# Side-chain chemistry of a minibinder against Rpo7

An exposed strand edge poses a mixed chemical problem: its backbone needs hydrogen-bond partners, while the side chains around it place nonpolar patches next to charges. This site on the DNA-directed RNA polymerase subunit Rpo7 from Euryarchaeota presents such a surface to a 65-residue minibinder. All structures here are computed, and each effect comes from comparing models rather than from measurement.

Target sequence: MYKKLILLDAVRVSPDRVYGDTRAAVKDELKKKLEGRIERDIGLILTINEILEIDEGHILFGDAGVYFNVKFSALAYEPLEQEIVEGEIIDVVKFGIFVNIGPFDGIVHISQISSGYISYDEKNARLVEKESGRSLTVRDIVRARIISVKINELDARGIKINLTMRQPYLGKLEWIQEELKEDASVQDVS

Starting binder: QIDFDALFARIFALIDEYEELYGKEVVTPPSSASGRKIIGKYKASALNTPEINKGVRAWVEARRQ

Folding the sequences together gives this model.
């Protein structure tokens, strides 16, 4: 989930910048400090948006720089359990599909695609549901639910996001549109 | 080449538009701690689109250099 946050943090502005455009210096220091970091309870910090308030500066013993307490807005992404996401399939393997859902990728394990029997078509790099003939290939757009998120180390590649499509109105978007048409065609009016 | 400043400006504009139409999704901030504090959260789940996701993924990859 993308989110706008209002944050409080302290930043140090160097002596050569403190007497210039302080607001710009503070924003630059916040960007250096925070952008690209994964923080617990925040997620991945994507960018610093607007500086809302800058408190009076403070000097610490032995440091010529000035410390400011700053209130600001930021953009972050936090994968949340039970969130519905849409994304593009970026890879298809025997045990499932990998889906881009933002700054991270998630996996739909083959058991989480549908209740039917699914085989891997290695020649065409796709998964095929045997009874329906429905298939999943790279570049297909799918809707899925996040069922677990595990952050393993500080490496972005160490995040494991498990997805499911095994619920109503989840799966490949064309399948969902067909399901909606069938439901809409069942009308008790005439 | 992706202009990441333009990408994020668009995302913020979409958040503001969503909040204007549907109201803010305010969440309770976590308990305060020393250092960094979250004092407000606004969610925009409608931004999870393939186009935005591709742009943000590219931003992450560019920073790994």
């Amino acid at each position: 989930m993308y989110k706008k946050l209002i944050l409080l943090d302290a930043v140090r502005v160097s002596p050569d910048r403190v007497y210039g455009d302080t607001r710009a210096a503070v924003k630059d220091e916040l960007k250096k400090k925070l952008e690209g970091r994964i923080e617990r309870d925040i997620g991945l910090i994507l960018t610093i948006n607007e500086i809302l308030e800058i408190d009076e500066g403070h000097i610490l013993f032995g440091d010529a720089g000035v410390y400011f307490n700053v209130k600001f807005s930021a953009l972050a992404y936090e994968p949340l359990e039970q969130e519905i996401v849409e994304g593009e399939i970026i890879d298809v393997v025997k045990f499932g599909i990998f889906v881009n859902i933002g700054p991270f990728d998630g996996i739909v394990h083959i058991s989480q695609i549908s209740s039917g029997y699914i085989s891997y078509d290695e020649k065409n790099a796709r998964l095929v549901e045997k009874e329906s003939g429905r298939s999943l290939t790279v570049r297909d757009i799918v809707r899925a639910r996040i069922i677990s998120v595990k952050i393993n180390e500080l490496d972005a590649r160490g995040i494991k996001i498990n997805l499911t499509m095994r619920q109503p109105y989840l799966g490949k978007l064309e399948w969902i549109q067909e399901e909606l048409k069938e439901d809409a065609s069942v009308q008790d009016v005439s | 080449q992706i202009d990441f400043d333009a990408l994020f400006a668009r995302i913020f504009a979409l958040i503001d538009e969503y909040e204007e139409l549907y109201g803010k999704e305010v969440v309770t901030p976590p308990s305060s701690a020393s250092g960094r504090k979250i004092i407000g959260k606004y969610k925009a789940s409608a931004l999870n689109t393939p186009e935005i996701n591709k742009g943000v993924r590219a931003w992450v990859e560019a920073r790994r250099q």

Initially, the binder's second strand pairs with the target backbone between Y2 and L8. Its first helix rests against target K4 and L75, and its second runs along target N100 to P103. Each trial modifies the incumbent, the best design so far. Residues belong to the binder unless marked as the target's.

## The paired strand and flanking helices

Trial 1 combines K37L, L47V and V60R, and the calculation rates it level with the starting design, which stays. On the second strand, L37 still touches target L8 but loses the backbone hydrogen bond to it. Loop residue 47 remains against target Y2. In the second helix, R60 keeps valine's contact with target P103, bonds to that residue's backbone and reaches target F104. Gains and losses may cancel.

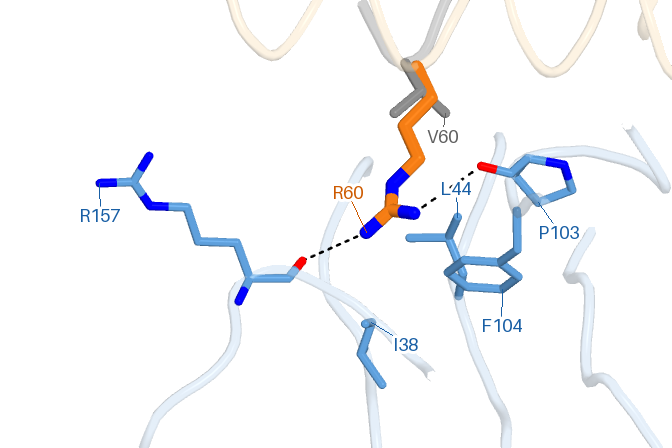
V60R near target P103 and F104, with the old side chain gray, the new one orange and target residues blue. These views use one predicted model apiece and draw its polar contacts as dashes; the discussion ignores those that don't recur across predictions.

Trial 2, with F8Q, I39W and N53T, is disfavored by the calculation. In the first helix, Q8 trades aromatic packing against target L46, T47 and L75 for a hydrogen bond to target N49. The bulky W39 loses its backbone bond to target I6, and strand bonds at Y42 and A44 also disappear. In the second helix, T53 no longer bonds to target Y2. Poorer burial and pairing are both plausible causes.

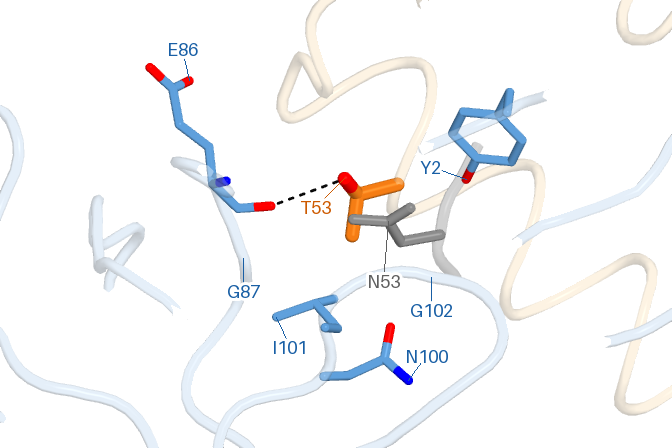
N53T among target Y2, E86, I101 and G102.

Trial 3 introduces F12L, G40E and S45P; it is favored and becomes the incumbent. The smaller L12 in the first helix retains target K4, N49 and L75 while releasing target T47 and A74. E40 preserves glycine's backbone bond to target I6 and adds packing there. P45 has no lasting contact, though proline may stiffen its loop. No swap can be credited separately.

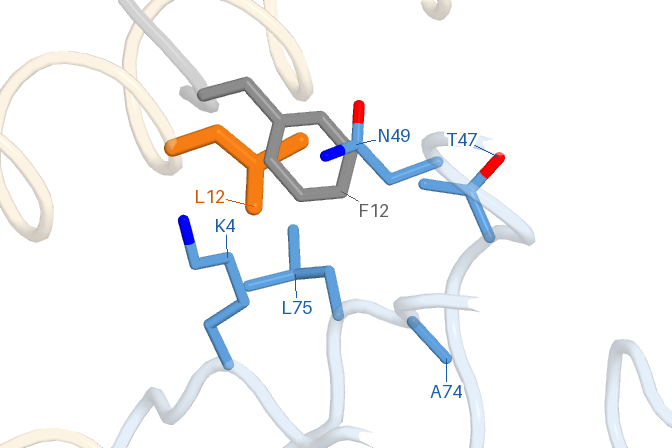
F12L beside target K4, N49 and L75.

Trial 4 makes I39L and K41V on the second strand, and the calculation favors the pair, so both carry forward. In the incumbent, I39 offers only a backbone bond to target I6, whereas L39 also nestles against target I6, L8 and K71. Position 41 shifts from target L5 to target K3. Valine suits strands, and removing a positive charge near that lysine may also help.

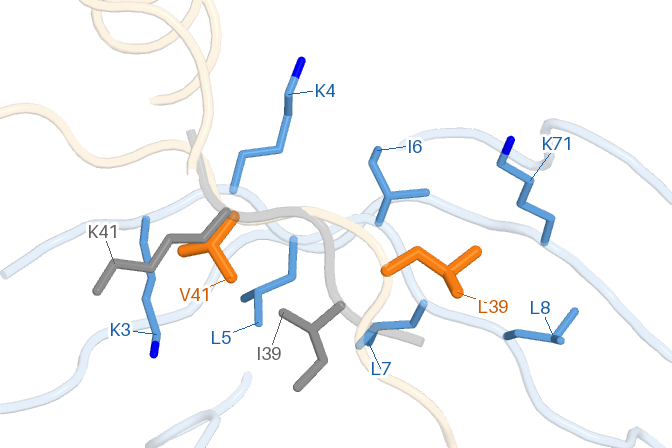
I39L and K41V along target K3, L5, I6, L8 and K71.

## The connecting loop and adjoining contacts

In trial 5, K43R and L47V make no appreciable difference and are not kept. At the strand's end, R43 adds target K3 to lysine's contact with target M1, and V47 still meets target Y2. The neighboring N48, however, loses hydrogen bonds to target Y77, E86 and I101, possibly offsetting the added packing.

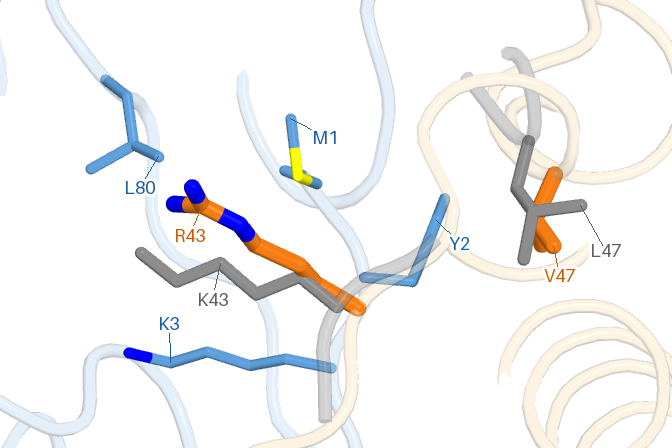
K43R and L47V near target M1, Y2 and K3.

Trial 6 pairs S32T with L47V and is also neutral, leaving the incumbent in place. On the first strand, neither serine nor threonine holds a steady contact in this model. Valine again substitutes for leucine against target Y2, suggesting that this contact tolerates a shorter aliphatic group.

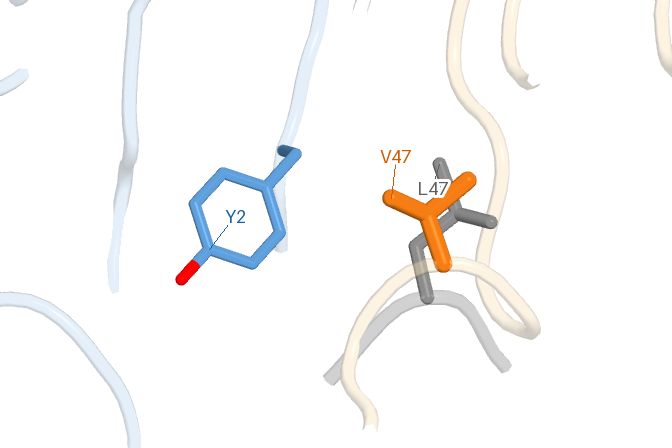
L47V beside target Y2.

Trial 7 brings V41G, L47F and R57Q, which the calculation disfavors. G41 gives up packing on target K3, and its flexibility may loosen the strand. F47 stays against target Y2, but N48 loses its backbone bond to target E86. In the second helix, Q57 retains target N100 without arginine's salt bridge to target D105. The trial does not separate these losses.

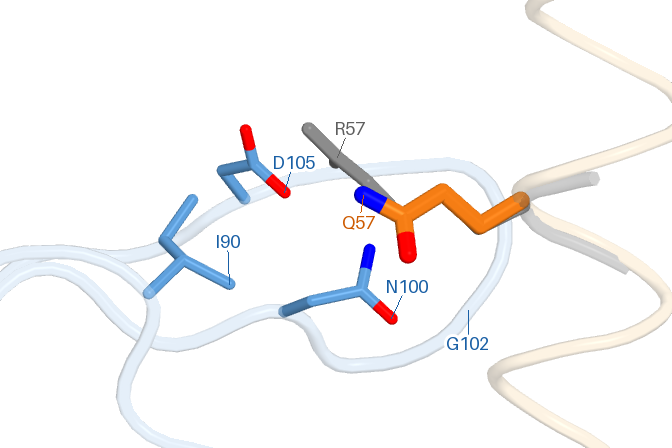
R57Q near target N100 and D105.

## The strands beside the acidic patch

Trial 8, comprising K37Q, I38K and R63K, is disfavored. Q37 preserves the contacts with target L8. K38 bonds to the backbone of target D41 but leaves target L5, and placing a charge beside target L7 and I42 may be costly. Near the second helix's end, K63 replaces a bond to the backbone of target E35 with a salt bridge to its side chain.

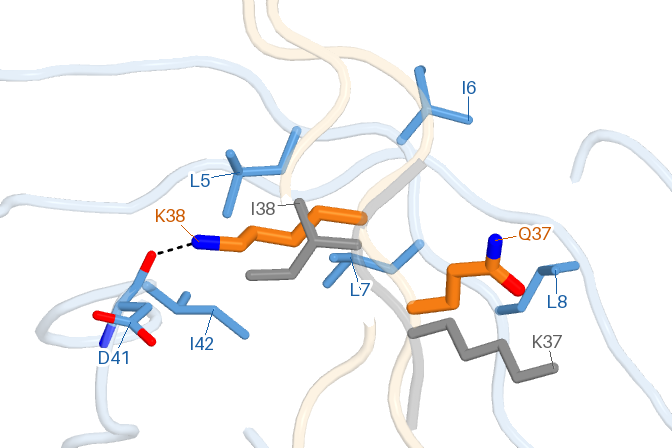
I38K and K37Q among target L5, L7, L8, D41 and I42.

Trial 9 applies I11P, R36Q and R57H, and the calculation strongly disfavors it. P11 keeps target L75 but loses target Y2, and proline probably distorts the first helix because it cannot donate a backbone hydrogen bond. On the second strand, Q36 exchanges salt bridges with target D9 and E39 for a hydrogen bond to the former. H57 bonds to target N100 but drops the bridge to target D105.

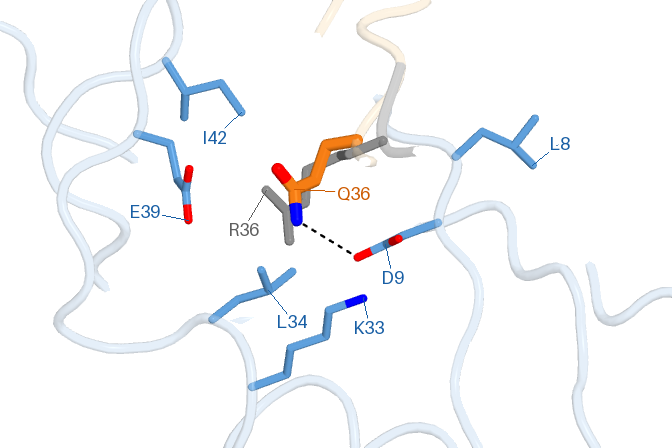
R36Q near target D9, L34 and E39.

With R36M, P50H and R57Q, trial 10 comes out about even and is not adopted. M36 replaces arginine's salt bridges with packing across target L7, D9, L34 and E39. In the second helix, H50 keeps target I141 and gains a backbone hydrogen bond with target E86, while Q57 loses target D105. These salt bridges therefore seem replaceable, at least when other contacts compensate, which casts more suspicion on proline in trial 9.

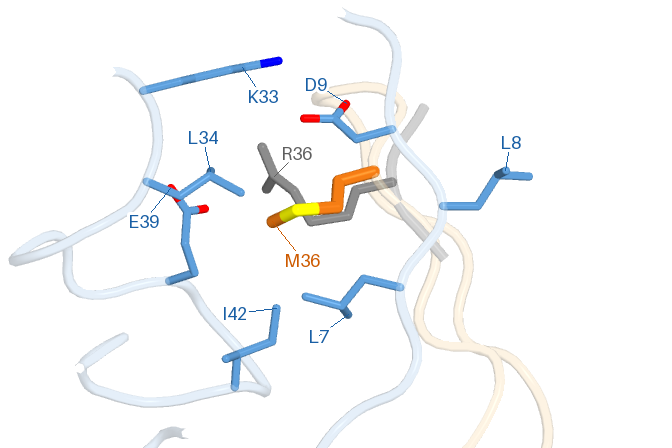
R36M among target L7, D9, L34 and E39.

Trial 11 combines I2V, P30R and S32T; the calculation favors it, making it the incumbent. Position 2, near the amino terminus, remains without steady contact, and R30 on the first strand only grazes target D41. Unlike serine, T32 hydrogen-bonds to target E39 and packs against target E39 and I42, while S34 also bonds to that glutamate. Since S32T makes no such contacts in trial 6, the accompanying swaps may help position the strand.

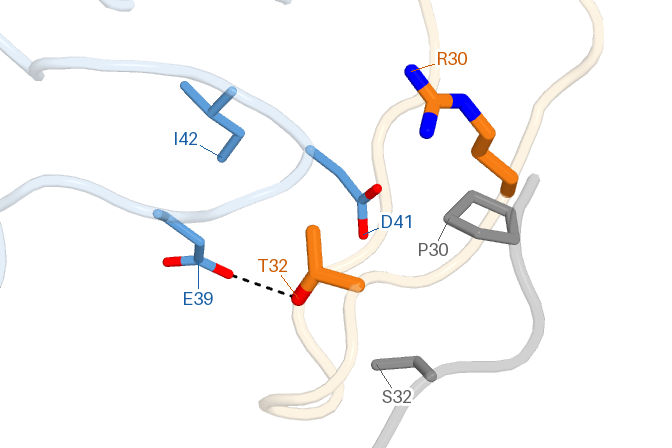
S32T and P30R near target E39, D41 and I42, with the old binder overlaid on the new pose.

Trial 12 makes T32R, K37S and Y42E and is heavily disfavored. R32 loses threonine's contacts, and S34 releases target E39. On the second strand, S37 and E42 keep their backbone bonds but stop packing on target L8 and I6, respectively. Backbone pairing alone appears insufficient, although the first-strand losses may contribute too.

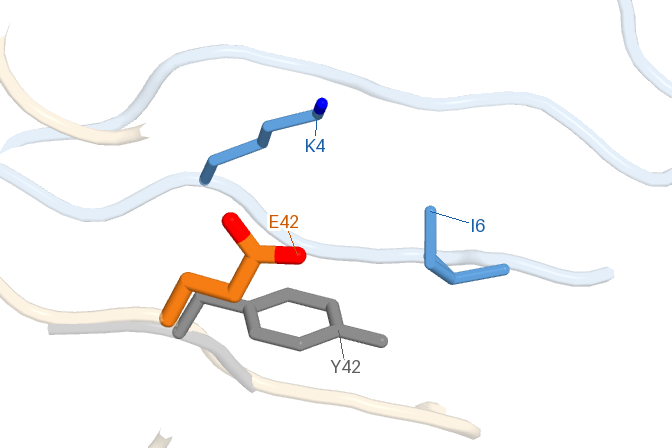
Y42E beside target K4 and I6.

## Helix faces and strand side chains

Trial 13 introduces F8L, L47A and W59Q, a set disfavored by the calculation. L8 retains target T47 and L75 but misses target L46, which Q59 in the second helix also abandons. A47 still touches target Y2. Removing both aromatic rings from the same target leucine is a likely cost.

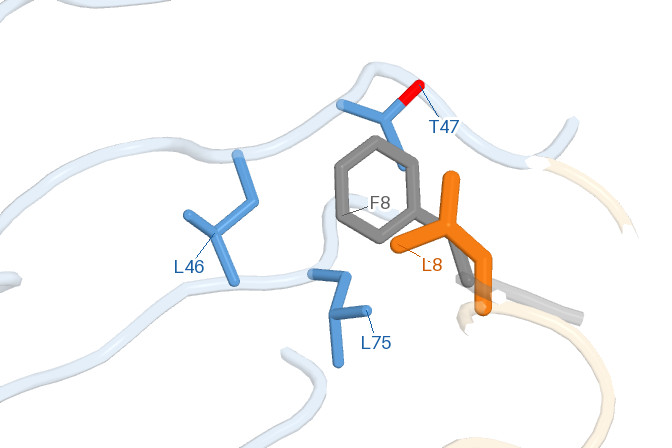
F8L near target L46, T47 and L75.

In trial 14, R36Y, L39A and K43D are strongly disfavored. Y36 packs broadly but forms no salt bridges, much like the tolerated methionine, and T32 loses target E39. A39 no longer reaches target L8 or K71. D43 keeps lysine's contacts with target M1 and K3, so the contacts reveal no cost of this charge reversal. Lost packing at 39 plausibly contributes to the decline.

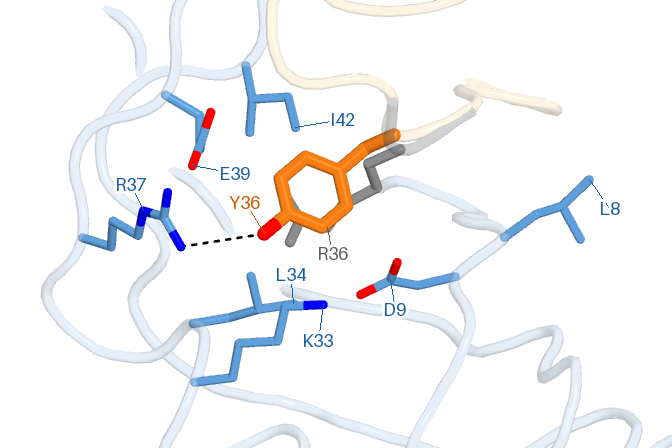
R36Y among target D9, K33, L34 and E39.

Trial 15 carries I15K, L39M and E40D, and the calculation disfavors it by a wide margin. In the first helix, I15 lies across target Y2, K3 and K4, whereas K15 holds no steady contact, perhaps repelled by those lysines. D16 also loses its salt bridge to target K4. The strand changes less: M39 gives up target K71, and D40 retains its contacts with target I6.

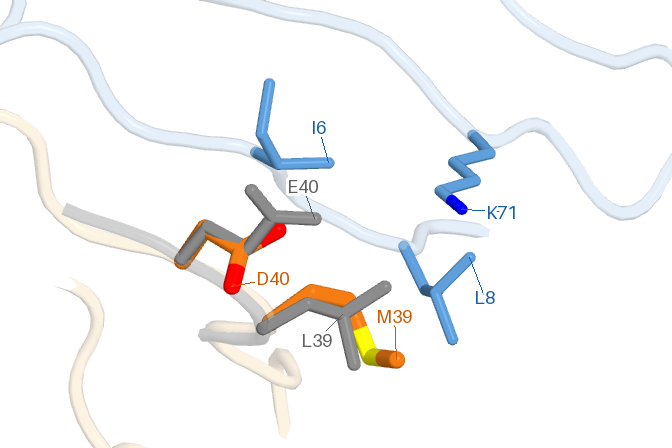
L39M and E40D near target I6, L8 and K71.

Trial 16, with A33D, E40A and P45V, is disfavored. Loop residue D33 gains a salt bridge to target R40, A40 keeps the contacts with target I6, and V45 loses proline's glancing touch on target M1. These direct changes explain little. Elsewhere, L39 leaves target L8 and A44 loses its backbone bond to target Y2, suggesting a less well seated strand.

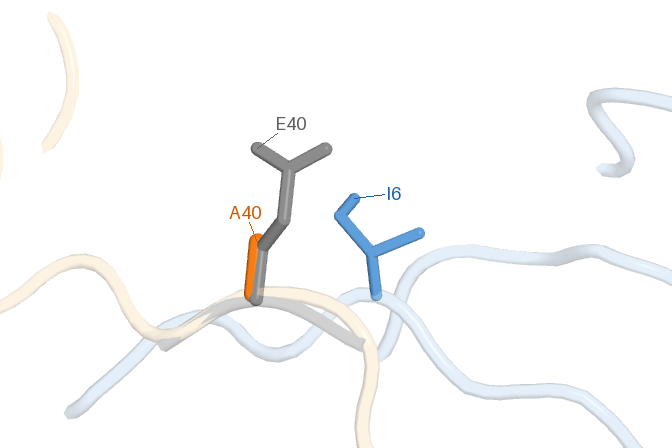
E40A beside target I6.

## The whole interface

The best design is that of trial 11, which the calculation strongly favors over the start. It carries I2V, F12L, P30R, S32T, I39L, G40E, K41V and S45P.

Final binder: QVDFDALFARILALIDEYEELYGKEVVTPRSTASGRKILEVYKAPALNTPEINKGVRAWVEARRQ

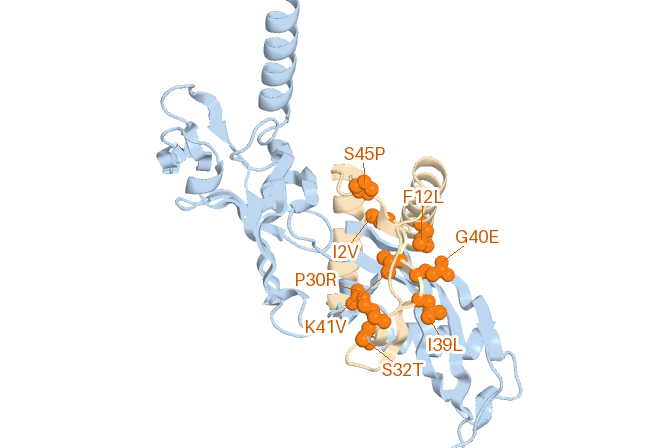
The final complex, with the target pale blue, the binder pale orange and side chains that differ from the start as orange spheres.

The predictions favor a strand paired with target Y2, K4, I6 and L8 and reinforced by packing from aliphatic residues at 38, 39 and 41, glutamate at 40 and tyrosine at 42. Around it, they favor aromatics at 8 and 59 against target L46, nonpolar residues at 11, 12 and 15, and small hydrogen-bonding side chains at 32 and 34 facing target E39. Asparagines at 48 and 53 supply bonds to the target backbone.

Position 47 appears to accept leucine or valine, and the salt bridges at 36 and 57 seem negotiable. Because the swaps come in groups, these preferences remain inferences. The predictions argue against proline within the first helix, glycine at 41, lysine at 15 or 38, and swaps that strip nonpolar cover from target I6, L8 or L46.